Q: The target is an MntA family adenylyltransferase, the antitoxin of a type VII toxin-antitoxin system from Gammaproteobacteria, and the binder is a nanobody.

Target sequence: MPQSGQATENATLQAVRALLPALVAQGVSTVIVFGSAARNALHFDSDLDIAVQLAQPLCLAKRQQLIELLTLATGRAIDLIDLRTVGEPLRGQILHTGIRLHGSTEDYANIMQKHVYDMEDFMPYVARLHQERQKAWLK

Starting nanobody: EVQLVESGGGQVETGGSLRLSCQASGSDFSDLQLAWFRQRPGKEREFVATIQPNDVDTTYGSSVKGRFTISRDNAKSTVYLQMNSLKPEDTAVYYCYAHRGAGVSWGQGTQVTVSS

In silico complex, binder last:
Amino acid sequence: MPQSGQATENATLQAVRALLPALVAQGVSTVIVFGSAARNALHFDSDLDIAVQLAQPLCLAKRQQLIELLTLATGRAIDLIDLRTVGEPLRGQILHTGIRLHGSTEDYANIMQKHVYDMEDFMPYVARLHQERQKAWLK
Amino acid sequence: EVQLVESGGGQVETGGSLRLSCQASGSDFSDLQLAWFRQRPGKEREFVATIQPNDVDTTYGSSVKGRFTISRDNAKSTVYLQMNSLKPEDTAVYYCYAHRGAGVSWGQGTQVTVSS
Repeated sequence: MPQSGQATENATLQAVRALLPALVAQGVSTVIVFGSAARNALHFDSDLDIAVQLAQPLCLAKRQQLIELLTLATGRAIDLIDLRTVGEPLRGQILHTGIRLHGSTEDYANIMQKHVYDMEDFMPYVARLHQERQKAWLK
Repeated sequence: EVQLVESGGGQVETGGSLRLSCQASGSDFSDLQLAWFRQRPGKEREFVATIQPNDVDTTYGSSVKGRFTISRDNAKSTVYLQMNSLKPEDTAVYYCYAHRGAGVSWGQGTQVTVSS
């Protein structure tokens, strides 16, 4: 059991966990569920937010294949995120609250390092924009 | 906004142990993902360990797994890194990191030096 803090895993997480061998056979090396499913806050019409990593960025065909597998297994519309190409702020949100159902610690560490690197590149720019907007209002 | 202050760094012999502490100030410590990164001489900052807001889910870098333990005490707004079986390769500045959504905060770092 990769998650703690949940006494009974919701049916959607159970379905994804049961699908893991099929996802791995399709080349998936990392699976992180995030959003309402990860917070145990699903409604009957909620999408499944799920992030995956493969050896290569998802092409359209592979994306469609994975969505079909996940839709059939869960009965939900799938919001599928590619961890190789995701940017901020979504990557940070996935790391913050996501439940890793599958994946190596090395891959997770690399995703954390990319998050940190991207935030360091953008922090001076974001701080400057915030300061300029504040100054404009005070004039 | 969260402010982070590390302590507990120092010099230790190979095979020794140190415990780093990082005290947070600001709002809602229990909702933070906390982590330790380190920067070895001449290298980029690298991931060491992280602990999720639920304080049970942890992840470790491969070079420290089995030797380092991250933990948190929400009542004290503090995250810890217990470092055992230290090696010269662990010599680095260790940085505390806090993260909520996309928002990040860093500490100033604490030096750990492991002598042969």

How does the starting design sit?

A: It lies against a mostly helical face of the target. Its three CDR loops gather around the target's His96, while its framework residues Phe37, Phe47 and Trp106 cover the target's Ala109, Met112, Gln113 and Val116. Numbering is sequential along each chain, with no antibody scheme. Every structure here, and every gain, loss or tie, is computed rather than measured.

Q: The first trial makes two replacements in the nanobody, V56L in CDR2 and A102K in CDR3. Val56 grazes the target's Ser4, and Ala102 rests on its Pro89. What happens?

A: Predicted binding is essentially unchanged, so the starting design remains the running best. Leu56 brushes the target's Gln3, and Lys102 still meets Pro89. The nanobody repositions and its Asp57 gains a salt bridge to the target's Arg100, with no net benefit.

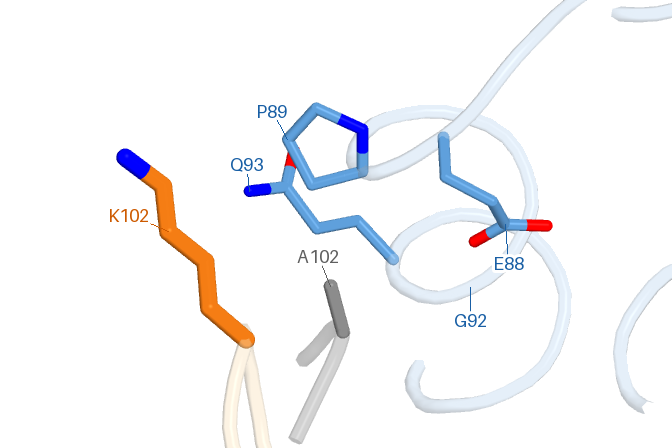
A102K is shown near the target's Glu88, Pro89, Gly92 and Gln93, with the old side chain gray, the new one orange and target residues blue. These views use one predicted model apiece and draw its polar contacts as dashes; the text goes by what most predictions agree on, which may be fewer bonds.

Q: What about H99L in CDR3? His99 hydrogen-bonds to the backbone of the target's Gly92 and lies against Gly92, Leu95, His96 and His115.

A: Predicted binding is improved, and H99L enters the running best. Leu99 touches Gly92 and His96, giving up the hydrogen bond. The nanobody settles differently, bringing its Thr50 onto the target's Met112 and its Glu44 into a hydrogen bond with the target's Tyr117. A nonpolar side chain is probably easier to bury here than histidine, which must shed water.

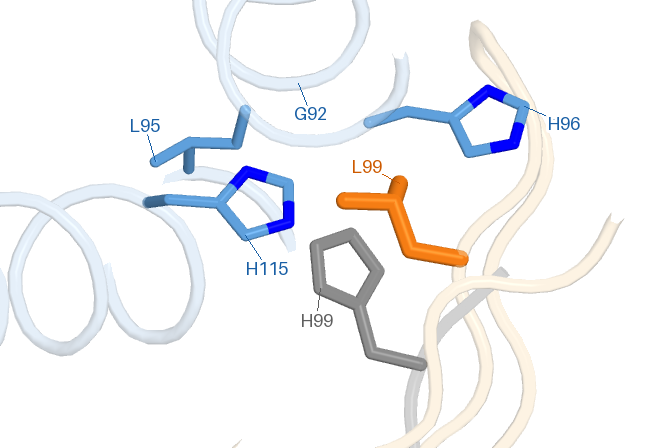
H99L is shown with the target's Gly92, Leu95, His96 and His115.

Q: Next come Q33L in CDR1 and R100L in CDR3. Gln33 hydrogen-bonds to the target's Tyr108 and His96 backbone, and both old side chains lean on His96.

A: The pair leaves predicted binding about where it was and is not kept. Both leucines touch His96, and Leu33 also reaches the target's Met112. That nonpolar contact may simply offset the lost hydrogen bonds.

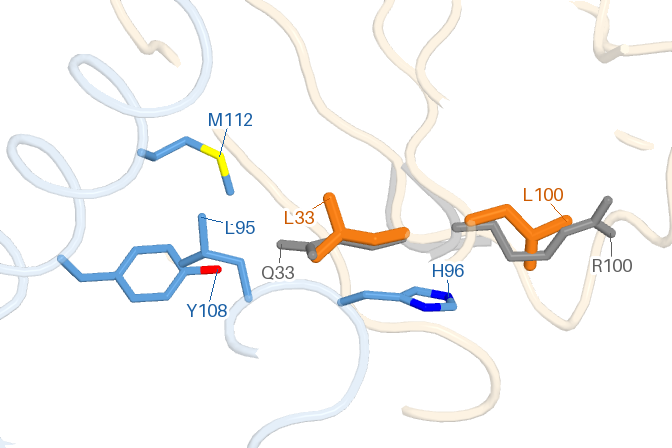
Q33L and R100L are shown with the target's Leu95, His96, Tyr108 and Met112.

Q: And G101S with V104Q, both in CDR3? The backbone of Gly101 hydrogen-bonds to the target's His96, and Val104 sits against its Met119.

A: Predicted binding is sharply reduced, and both are dropped. Gln104 keeps the Met119 contact and hydrogen-bonds to the target's His115 and Glu120. However, the nanobody moves, Ser101 only skims His96, and the nanobody's Arg100 loses that histidine. Glycine may allow a loop shape that serine resists, though either replacement could be responsible.

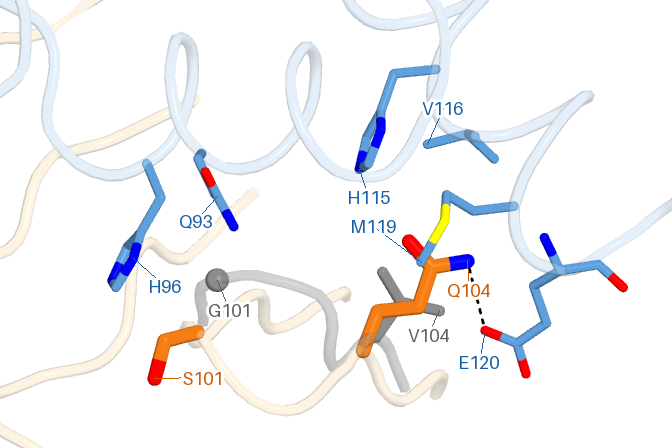
V104Q and G101S are shown with the target's Gln93, His96, His115, Val116, Met119 and Glu120.

Q: In CDR2, Gln52 hydrogen-bonds to the target's Tyr108 and Leu95 backbone. What does Q52W do?

A: It is predicted to impair binding severely and is discarded. Trp52 keeps the bond to Leu95 and lies against the target's Arg100, but neither it nor the nanobody's Gln33 now bonds to Tyr108. The bulky ring probably disrupts a polar arrangement that slim glutamine fits.

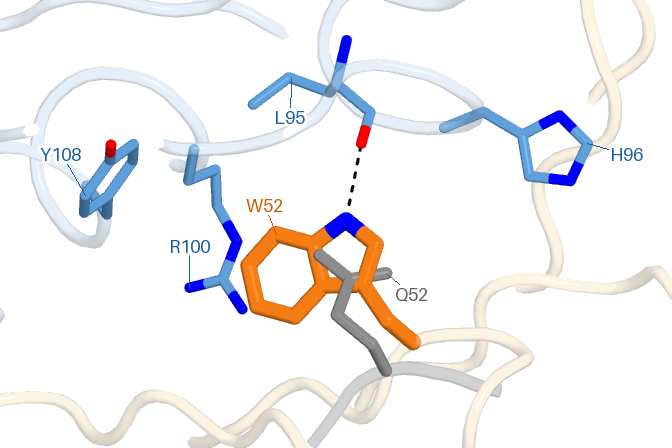
Q52W is shown with the target's Leu95, His96, Arg100 and Tyr108.

Q: Leu99 touches the target's Gly92 and His96. How does L99I compare?

A: Predicted binding holds level, and leucine stays. Ile99 keeps His96 and trades Gly92 for the target's Met112. The site seems to accept either shape of medium-sized nonpolar side chain.

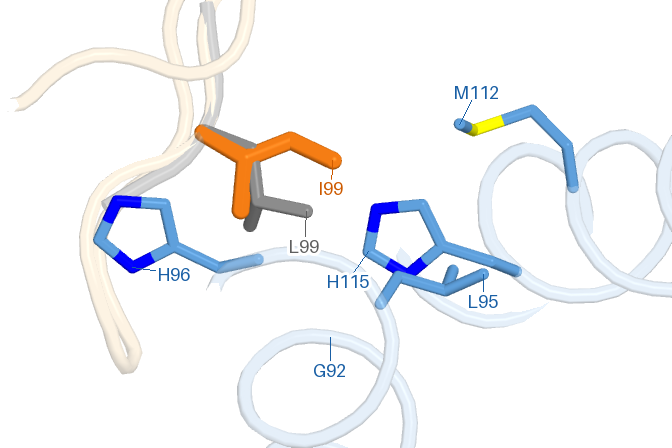
L99I is shown with the target's Gly92, Leu95, His96, Met112 and His115.

Q: Now Q33L is paired with V104S. Gln33 has its hydrogen bonds to the target's His96 and Tyr108, and Val104 contacts its Met119. What follows?

A: This combination is predicted to improve binding, and both replacements join H99L in the running best. Leu33 lies across His96 and the target's Met112, while Ser104 has little contact with Met119. Leucine plausibly suits that partly nonpolar patch, and serine may be more comfortable at a wet edge. Since Q33L brings no gain when paired with R100L, neither replacement can take the credit alone.

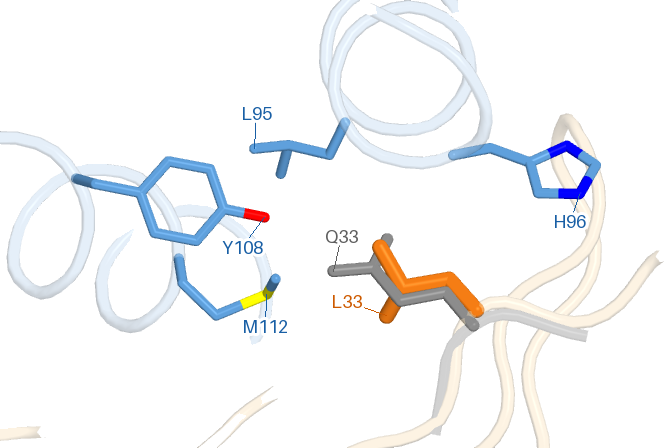
Q33L is shown with the target's Leu95, His96, Tyr108 and Met112.

Q: What of L32Y in CDR1 with A102S in CDR3? Leu32 is only just in reach of the target's His96, as Ala102 now is of its Pro89 and Gln93.

A: There is no real change in predicted binding, so neither is adopted. Tyr32 remains marginal to His96, and Ser102 rests against Pro89. Both side chains appear too peripheral to matter much.

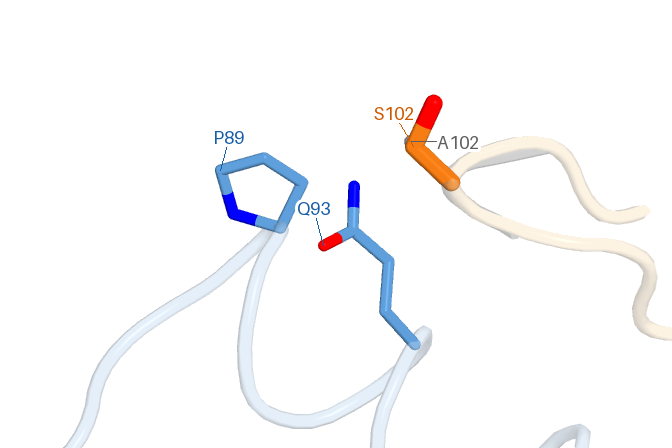
A102S is shown with the target's Pro89 and Gln93.

Q: The next trial combines D31L in CDR1 and Y97M in CDR3. The backbone of Asp31 hydrogen-bonds to the target's His96. Tyr97 bonds to its His115 and presses against His115 and Val116.

A: Predicted binding falls steeply, and the pair is set aside. Leu31 preserves the backbone bond, but Met97 makes only glancing contact with the target's Met112 and Val116. New hydrogen bonds from the nanobody's Leu99 backbone and Ser104 do not compensate. Losing tyrosine's ring and hydroxyl is the likelier cause, although removing the charge at position 31 could contribute.

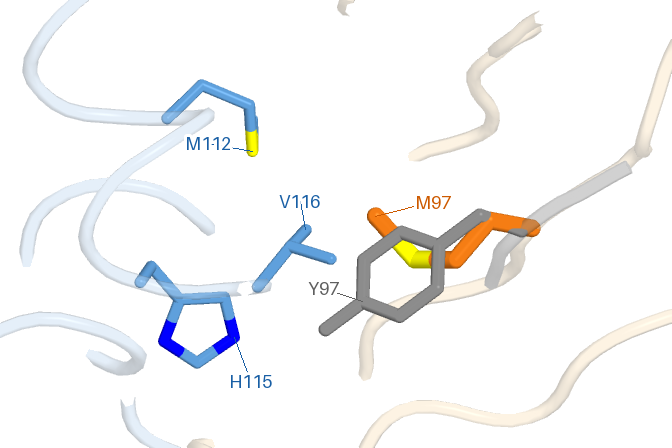
Y97M is shown with the target's Met112, His115 and Val116.

Q: What does L32Y do by itself, given Leu32's faint contact with the target's His96?

A: Predicted binding is unchanged, and Leu32 stays. Tyrosine comes no more firmly against His96, which suggests that this side chain has little access to the target.

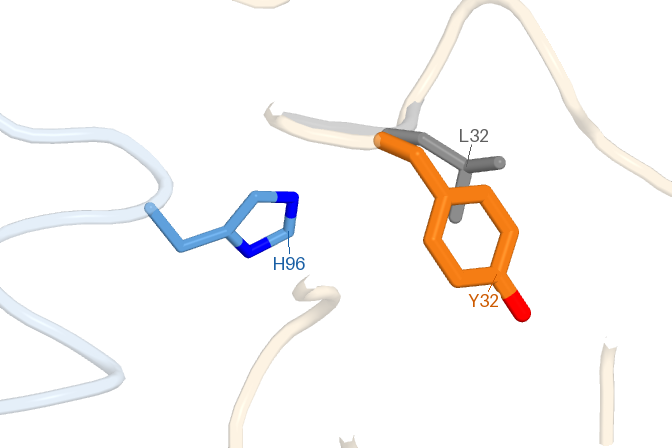
L32Y is shown with the target's His96.

Q: And R100L alone? The nanobody's Arg100 leans on the target's His96.

A: It makes no appreciable difference to predicted binding and is not carried forward. Leu100 keeps the same contact, so the hydrocarbon part of arginine, rather than its charge, is probably what His96 meets.

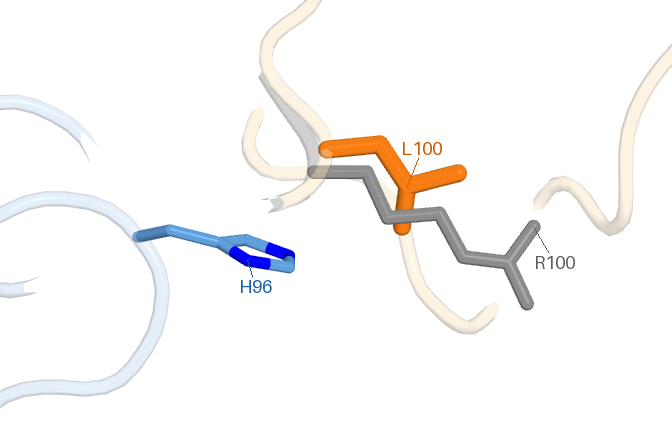
R100L is shown with the target's His96.

Q: In the running best, Leu99 nestles among the target's Gly92, Leu95, His96 and His115. How does L99K fare?

A: Predicted binding is greatly reduced, so leucine is retained. Lys99 keeps Gly92 and His115 but loses Leu95 and His96. It probably brings a charge into an enclosed site with no partner to balance it, which fits the preference for leucine or isoleucine here.

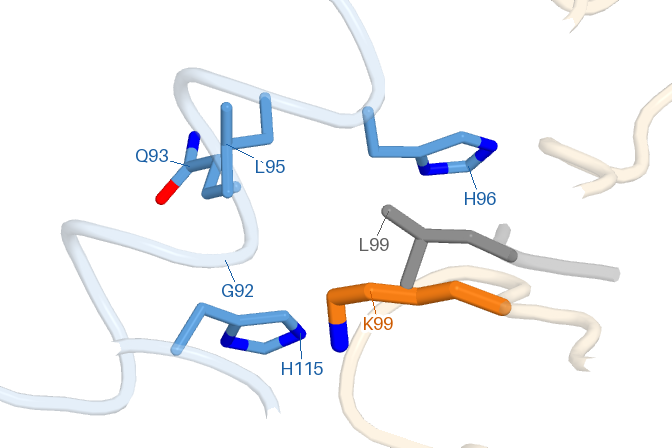
L99K is shown with the target's Gly92, Gln93, Leu95, His96 and His115.

Q: Leu33 spans the target's His96 and Met112. What happens with L33F?

A: The replacement is predicted to impair binding heavily and is not kept. Phe33 holds both contacts and adds the target's Leu95, while the nanobody's Thr50 gains Met112. The contacts alone do not explain the loss, but the rigid ring may crowd a space that accommodates leucine or glutamine.

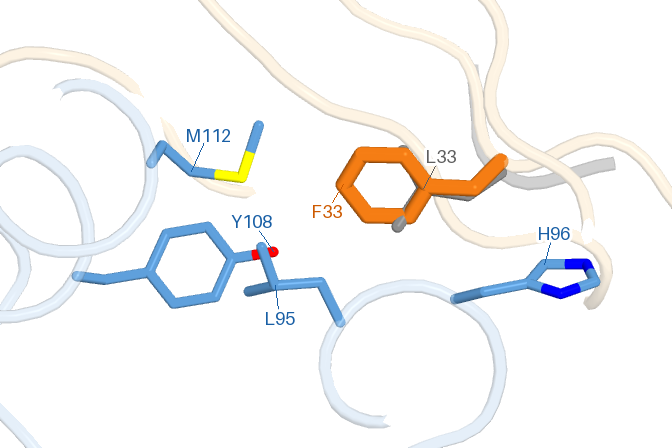
L33F is shown with the target's Leu95, His96, Tyr108 and Met112.

Q: What about D28T in CDR1, where Asp28 has no lasting contact with the target?

A: Predicted binding stays much the same, and Asp28 remains. Thr28 is also clear of the target, which likely explains the tie. Elsewhere the nanobody's Glu44 regains a hydrogen bond to the target's Tyr117, without evident benefit.

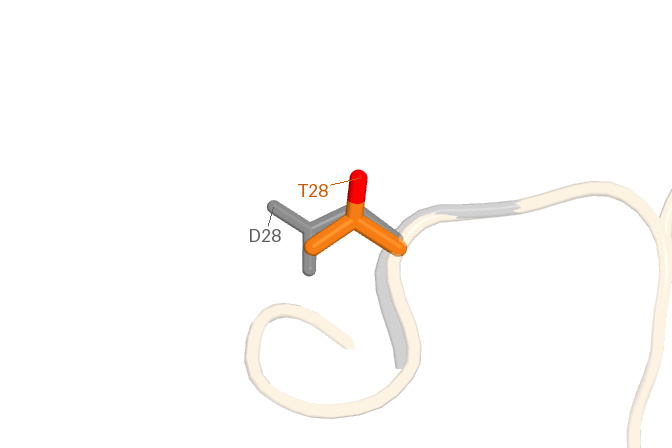
D28T is shown, with no target residue near enough to be drawn.

Q: Asp31 hydrogen-bonds to the target's His96 through its backbone. What does D31E do?

A: The effect on predicted binding is neutral, and aspartate stays. Glu31 keeps both the backbone bond and the negative charge, so the extra length seems unimportant.

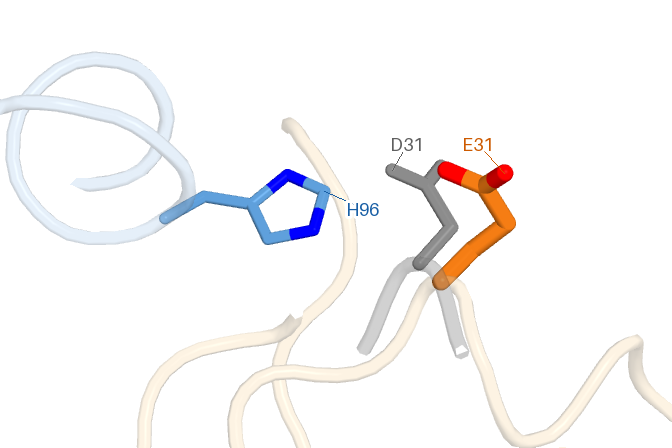
D31E is shown with the target's His96.

Q: And L33F together with T50A in CDR2? Leu33 contacts the target's His96 and Met112, and Thr50 rests on its Tyr108.

A: Predicted binding is reduced, and neither replacement is kept. Phe33 still meets His96 and Met112, while Ala50 loses touch with the target. The drop is milder than with L33F alone, so alanine may free some room for the ring, but the pair still trails leucine and threonine.

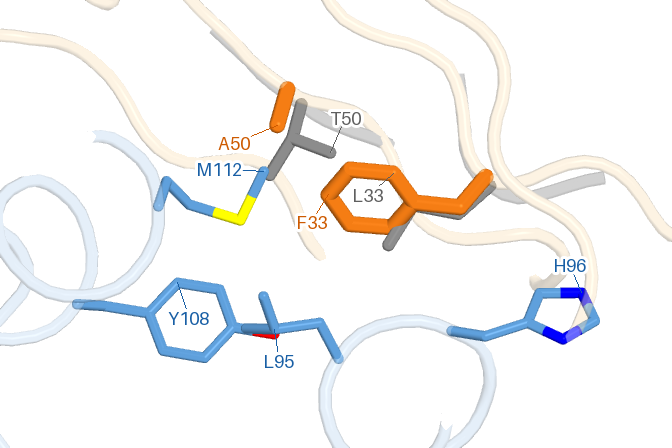
L33F and T50A are shown with the target's Leu95, His96, Tyr108 and Met112.

Q: Which design comes out best overall?

A: The one carrying Q33L, H99L and V104S. Its predicted binding is greatly improved over the start, with moderate confidence in the modelled interface.

Final nanobody: EVQLVESGGGQVETGGSLRLSCQASGSDFSDLLLAWFRQRPGKEREFVATIQPNDVDTTYGSSVKGRFTISRDNAKSTVYLQMNSLKPEDTAVYYCYALRGAGSSWGQGTQVTVSS

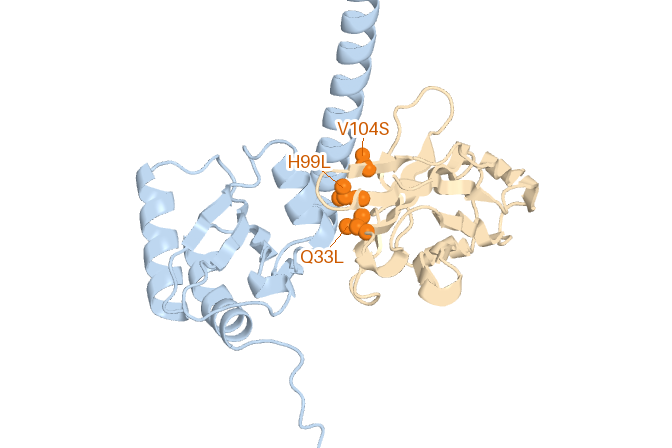
The whole final complex is shown with the target pale blue, the nanobody pale orange and the side chains that differ from the start as orange spheres.

Q: What does this target want from a binder?

A: The predictions favor a close, moderately sized nonpolar fit around the target's His96 and Met112. On the nanobody, that means leucine or isoleucine at position 99, and leucine at 33 in combination with serine at 104. They also favor keeping Gln52, which bonds to the target's Leu95 backbone, and probably Tyr97 against its His115 and Gly101 against its His96, though those two are changed only in pairs. The nanobody's Phe37, Phe47 and Trp106 cover the target's helix from Tyr108 to Val116 and go untested. Binder positions 28, 32, 56, 100 and 102 tolerate the replacements tried, as 31 tolerates glutamate.

The changes to avoid are lysine at 99 and large rings at 33 or 52. Added contacts are a poor guide in themselves, since several designs gain them while losing predicted binding.